Q: The target is a universal stress protein from the Rhizobium/Agrobacterium group.

Target sequence: MYRTIICGIGMGPRQTASRLLRRAVALMDEGGSIVVMHVIENIPRRHLTELPEEFETTAIVDAERKLASLCKELGIPAMIEVRIGVAASLLVSVAREKSADLILVSSHVTDITDYVFSSIVDKVVRHAGCSVLIDRRPDHPWEGSASPAEDAAVF

Starting minibinder: MEELITEEDRLIKEAIEEILEEREKAKGKDRSEYPLYDENDNPVASFIPPGPKGSLKKKRVKLKR

A: Nothing here comes from an assay; the structures and all effects on binding are model predictions.

Q: The first step is Asp41Asn in the binder. Does it favour or disfavour complex formation?

A: Neither; predicted formation is essentially unaffected. Asp41 sits in a loop and only grazes the target's Ile112, and the uncharged asparagine finds no lasting partner. The charge seems to matter little here, and the starting design remains the parent sequence.

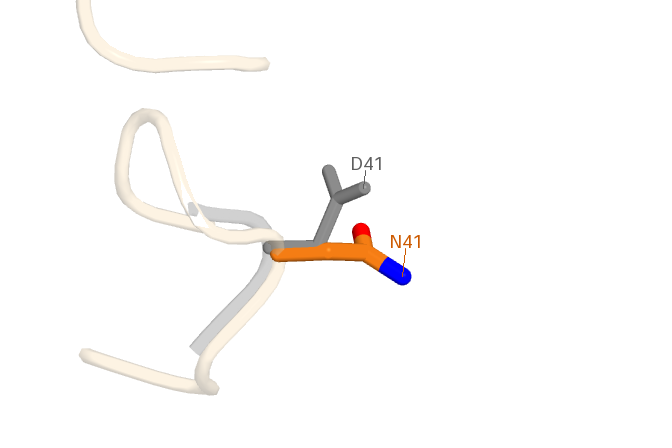
Asp41Asn, with no target residue near enough to draw; close-ups show the old side chain in gray, the new in orange and target residues in blue. Only one of the repeated predictions is pictured each time, with dashes for its possible hydrogen bonds; the description keeps to bonds found in a majority of the models.

Q: Should Pro43Leu + Phe47Leu be considered a gain-of-binding variant?

A: Yes, it is predicted to gain binding, and becomes the parent sequence. Loop position 43 rests against the target's Arg136 before and after. In the binder's second strand, Leu47 keeps phenylalanine's contact with target Leu133 but not with Ser131. Binder Ile16 also gains target Tyr2, while binder Glu33 trades target Tyr115 and Phe117 for a salt bridge with Arg136. The smaller side chain at 47 may let the surfaces settle together, but neither substitution can be credited alone.

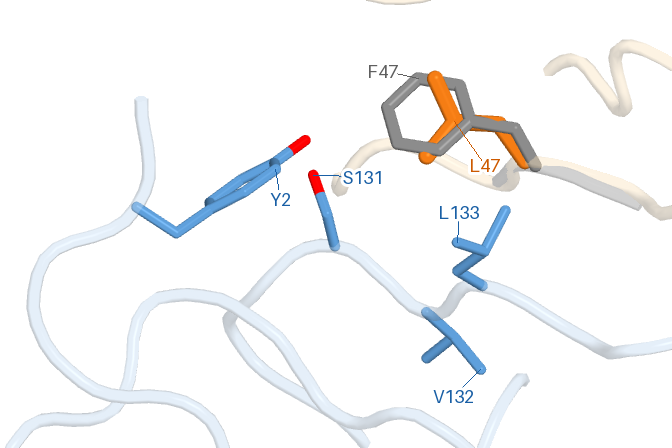
Phe47Leu with target Tyr2, Ser131, Val132 and Leu133.

Q: How does Asp38Glu rate as a modification to binding?

A: Very harmful, most likely. Asp38, in a binder loop, forms a salt bridge with the target's Arg137, whereas the variant cannot be placed on the target with confidence. Glutamate keeps the charge but is one carbon longer, so reach may matter here. The parent sequence stays.

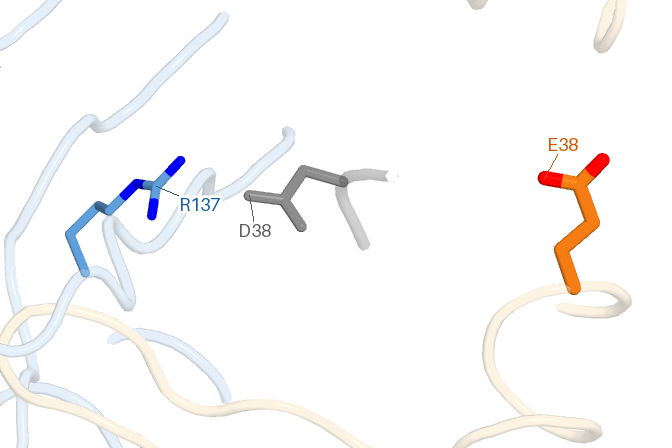
Asp38Glu laid onto the earlier design's pose, with target Arg137.

Q: Is complex formation favoured or disfavoured by Leu4Ile?

A: Favoured, in the prediction. In the parent sequence, Leu4 of the opening loop lies against the target's Ile76; isoleucine touches both Ile76 and Arg22. It is similarly hydrophobic but branches nearer the backbone, which may suit this patch. The substitution is carried forward.

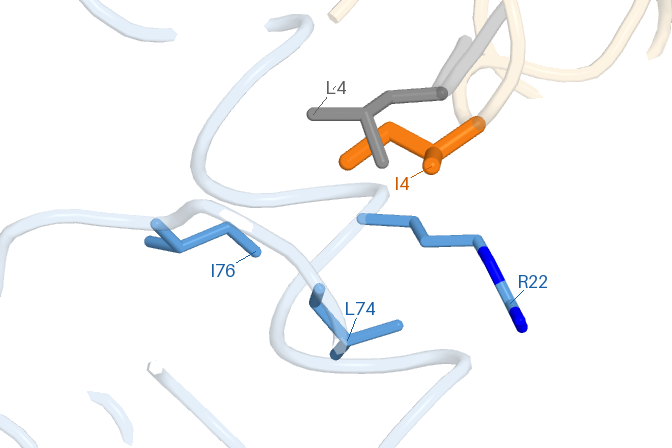
Leu4Ile with target Arg22, Leu74 and Ile76.

Q: Does Leu20Phe count as a gain-of-binding variant?

A: No, predicted binding is neutral. Leu20, on the binder's first helix, skims the target's Met1 and Tyr2, and the ring only skims Tyr2 and Ser131. Binder Ser46 gains a hydrogen bond to target Arg136, while binder Ile16 loses Tyr2. Extra bulk at this fringe seems to add little, and Leu20 stays.

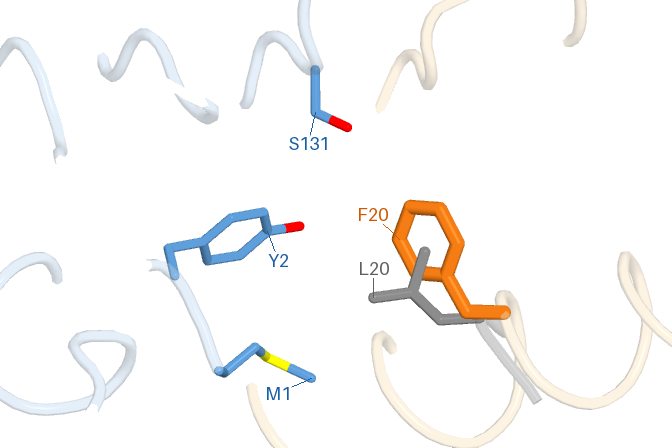
Leu20Phe with target Met1, Tyr2 and Ser131.

Q: How would you rate Asp9Glu + Asp38Trp?

A: Most likely very harmful, so both are dropped. In the parent sequence, helical Asp9 pairs with the target's Arg23 and Asp38 with its Arg137; the variant has no reliable modelled placement. One substitution lengthens an acid and the other replaces one with a bulky ring. Both salt bridges could suffer, but the blame cannot be divided.

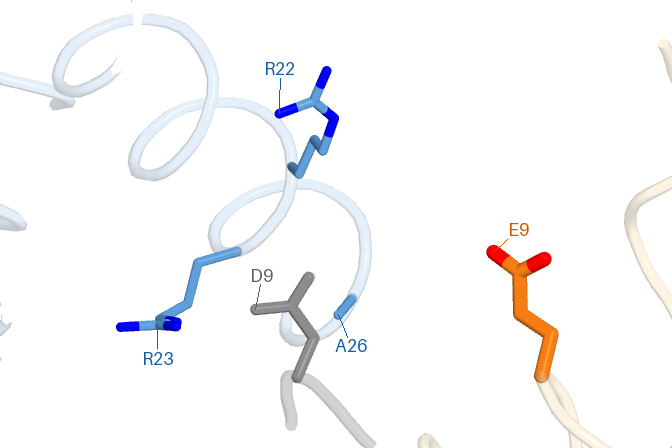
Asp9Glu laid onto the earlier design's pose, with target Arg22, Arg23 and Ala26.

Q: What does Asn42Trp do to complex formation?

A: It is predicted to disfavour it strongly. Asn42, in a binder loop, makes only glancing contact with the target's Arg137, yet with tryptophan no convincing arrangement of the complex emerges. That faint contact does not explain the loss; the ring might crowd the target or distort the loop. Asn42 is retained.

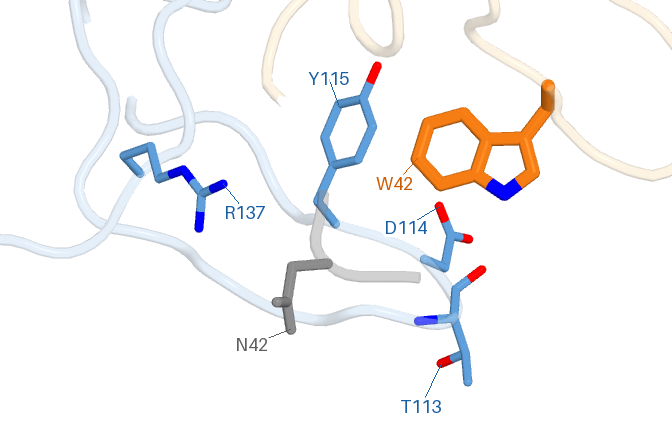
Asn42Trp laid onto the earlier design's pose, with target Thr113, Asp114, Tyr115 and Arg137.

Q: Is Lys58Thr a gain-of-binding variant?

A: No, computed binding is neutral. Lys58, in the binder's third strand, touched target Tyr115 in the starting design but has no persistent contact in the parent sequence. Threonine has none either, so length and charge appear dispensable here. The substitution is not adopted.

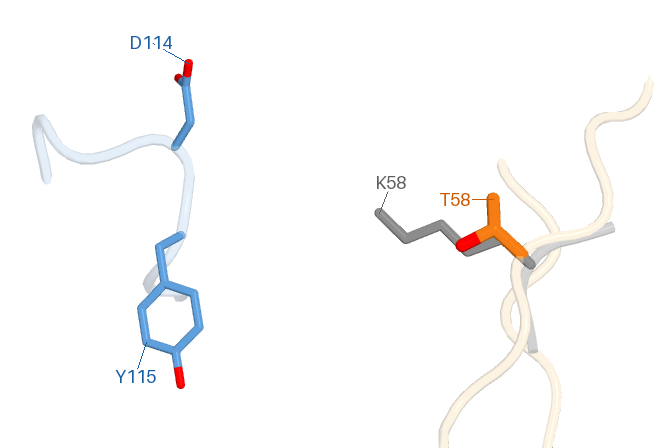
Lys58Thr with target Asp114 and Tyr115.

Q: Rate Pro49Ile as a modification to binding.

A: Beneficial, most likely, and it joins the parent sequence. Both residues, in the binder's second strand, merely brush the target's Ser131. The changes lie elsewhere: binder Ser46 gains a hydrogen bond to target Arg136 and binder Pro50 meets target Gly129, while binder Arg31 loses its hydrogen bond to the backbone of target Val125. Isoleucine suits strands better than proline does, so the benefit may come through backbone shape.

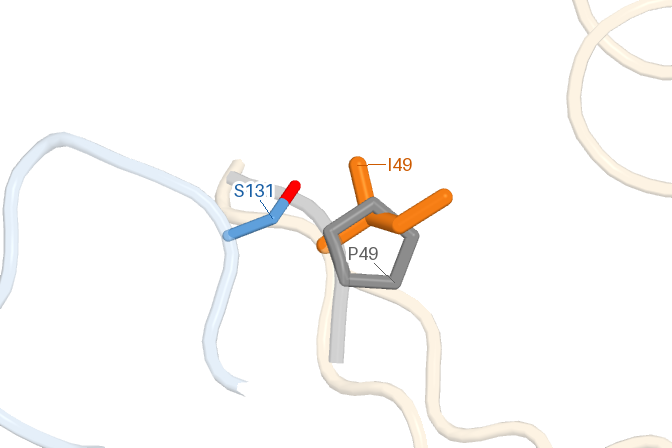
Pro49Ile with target Ser131.

Q: Does Ala45Leu favour or disfavour the complex?

A: It disfavours it, by prediction. Ala45, on the same strand, lightly touches the target's Arg23, Leu133, Ile134 and Arg136. Leucine presses against Arg23, Leu133 and Asp135. Binder Asp9 gains a salt bridge with target Arg22, and binder Ile16 loses target Tyr2. The space may be too tight for leucine, so that added contact shifts the surrounding fit. Alanine stays.

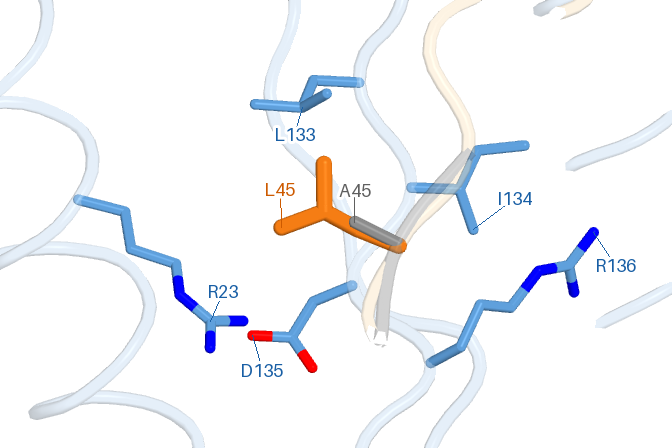
Ala45Leu with target Arg23, Leu133, Ile134, Asp135 and Arg136.

Q: Should Leu43Gln be considered a gain of binding?

A: No, the expected effect is neutral. Glutamine lies against the target's Arg136 as leucine does, although binder Ser46 loses its hydrogen bond to that arginine. This loop position apparently accepts a polar side chain as well as a hydrophobic one. The parent sequence keeps Leu43.

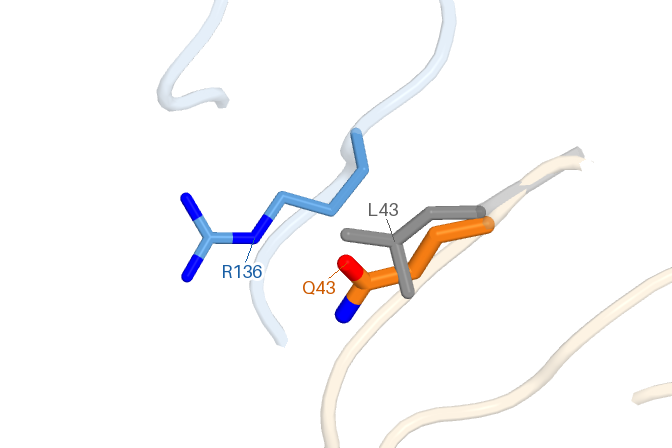
Leu43Gln with target Arg136.

Q: How does Ala45Glu rate?

A: Harmful, most likely, and it is set aside. Where alanine makes light contact, glutamate pushes against the target's Arg23, Leu133, Ile134 and Asp135. It forms a salt bridge with Arg23 but brings its negative charge close to Asp135. Binder Asp9 and Val44 also gain contacts, to no avail. Repulsion may contribute, but since uncharged leucine also fares worse, size is the likelier shared cause.

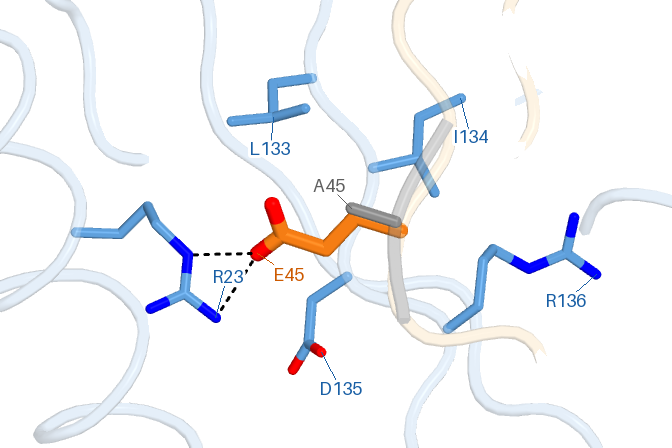
Ala45Glu with target Arg23, Leu133, Ile134, Asp135 and Arg136.

Q: Is formation favoured or disfavoured by Asp38Glu in the current parent sequence?

A: Strongly disfavoured, the prediction says again. Aspartate still pairs with the target's Arg137, and glutamate again leaves the binder's position uncertain. The same result in a different background supports a need for the shorter acid, which is kept.

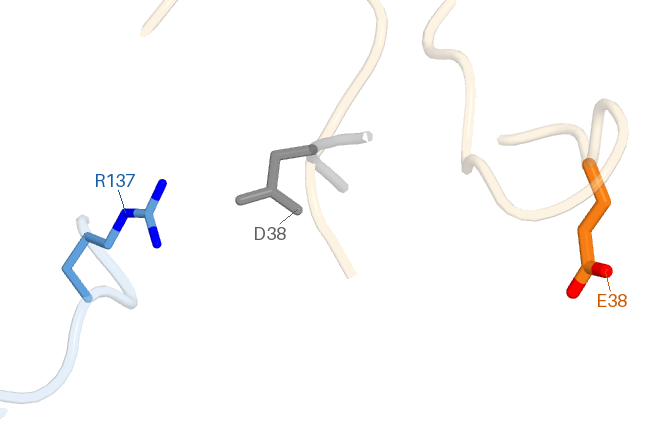
Asp38Glu laid onto the earlier design's pose, with target Arg137.

Q: Does Ile48Tyr qualify as a gain-of-binding variant?

A: No, modelled binding is neutral. Ile48, in the binder's second strand, lies against the target's Val125 and hydrogen-bonds backbone to backbone with Val132. Tyrosine keeps both and also reaches target Ile134. There seems to be room for a ring but no clear reward, so Ile48 remains.

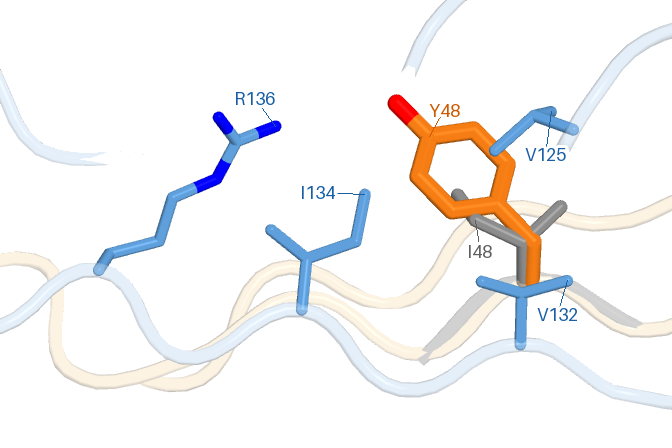
Ile48Tyr with target Val125, Val132, Ile134 and Arg136.

Q: What is the rating for Leu20Met?

A: Neutral, most likely. Leucine's faint contact with the target's Met1 and Tyr2 gives way to nothing steady with methionine. Binder Lys13 also loses target Met1, and binder Ile16 loses target Leu133, without evident cost. As with phenylalanine, position 20 looks peripheral, and the parent sequence is unchanged.

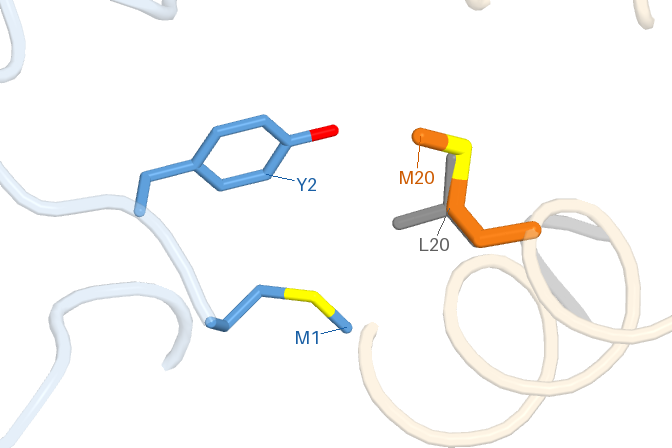
Leu20Met with target Met1 and Tyr2.

Q: Is the complex favoured or disfavoured by Ala45Tyr?

A: Strongly disfavoured in the prediction, so it is discarded. In place of alanine's light touches, tyrosine hydrogen-bonds to the target's Arg23 and bears on Arg23, Leu133 and Asp135. Binder Asp9 gains target Ala26, but binder Asp38 loses its salt bridge with target Arg137. The largest residue tried at 45 does worst, which fits a cramped site.

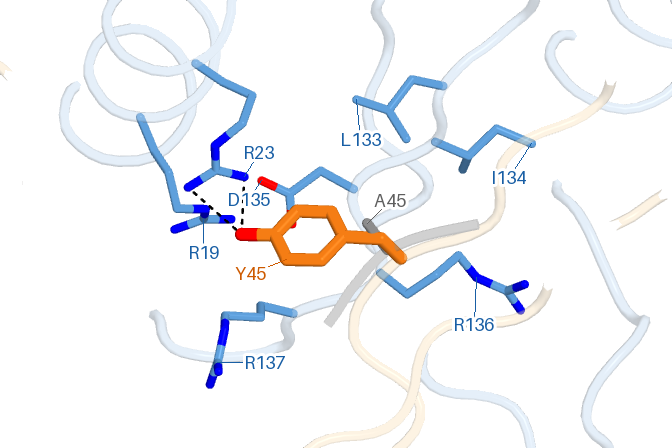
Ala45Tyr with target Arg19, Arg23, Leu133, Ile134, Asp135, Arg136 and Arg137.

Q: Should Ile12Asp be considered a gain-of-binding variant?

A: No, it is predicted to lose binding, and Ile12 stays. On the binder's first helix, isoleucine rests against the target's Arg23. Aspartate keeps that contact and forms salt bridges with target Arg23 and Arg137. Binder Glu8, Asp9 and Ser46 gain packing, but binder Asp38 loses its bridge to Arg137. The new acid may compete for an arginine that already has partners, while giving up hydrophobic surface.

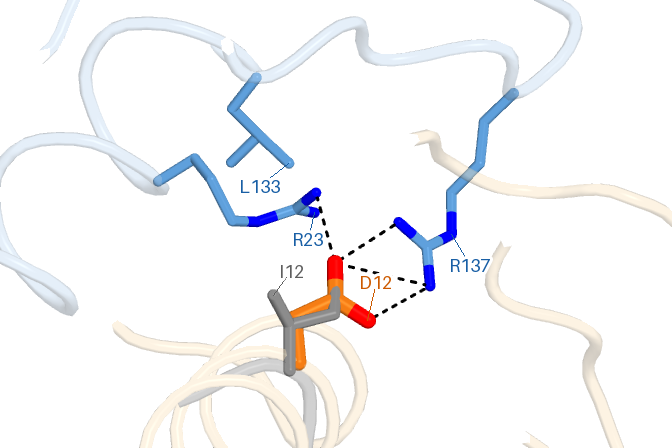
Ile12Asp with target Arg23, Leu133 and Arg137.

Q: Which design is best overall?

A: The one carrying Leu4Ile + Pro43Leu + Phe47Leu + Pro49Ile. It is predicted to bind far better than the start, with a confidently modelled interface.

Final sequence: MEEIITEEDRLIKEAIEEILEEREKAKGKDRSEYPLYDENDNLVASLIIPGPKGSLKKKRVKLKR

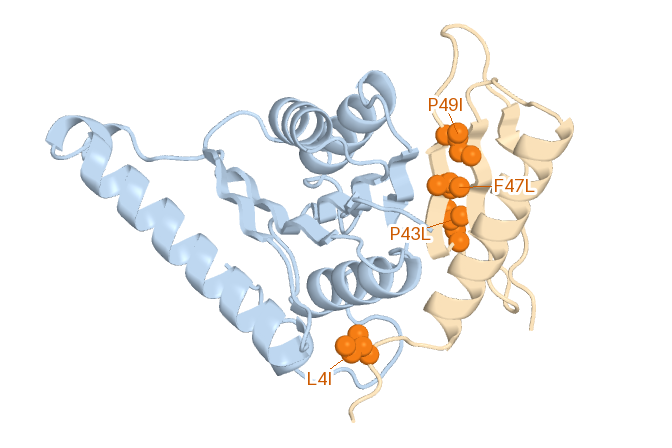
The whole final complex, with the target in pale blue, the binder in pale orange and side chains that differ from the start as orange spheres.

Q: What does this target want from a binder?

A: The predictions favour a strand paired with the target's own, through backbone hydrogen bonds from binder Val44, Ser46 and Ile48 to target Arg136, Ile134 and Val132. Along it, they favour small alanine at 45, hydrophobic residues at 47 and 48 against target Leu133 and Val125, and isoleucine over proline at 49.

Beside that strand, hydrophobic side chains carry the modelled interface: binder Ile4 on target Arg22 and Ile76, Ile5 on Val25 and Ala26, Ile12 on Arg23, and Ile16 on Met1, Tyr2, Leu27 and Leu133. Well-placed acids complete it, with binder Glu8 meeting target Arg23 and Arg137, Asp9 meeting Arg23, and Asp38 meeting Arg137.

Binder positions 20, 41, 43, 48 and 58 tolerate the alternatives tried. The predictions argue against enlarging Ala45, replacing Asp38 even with glutamate, putting tryptophan at 42 or adding an acid at 12. At 12 and 45, even a new salt bridge comes with weaker predicted binding, so preserving the existing fit appears to matter more than adding contacts.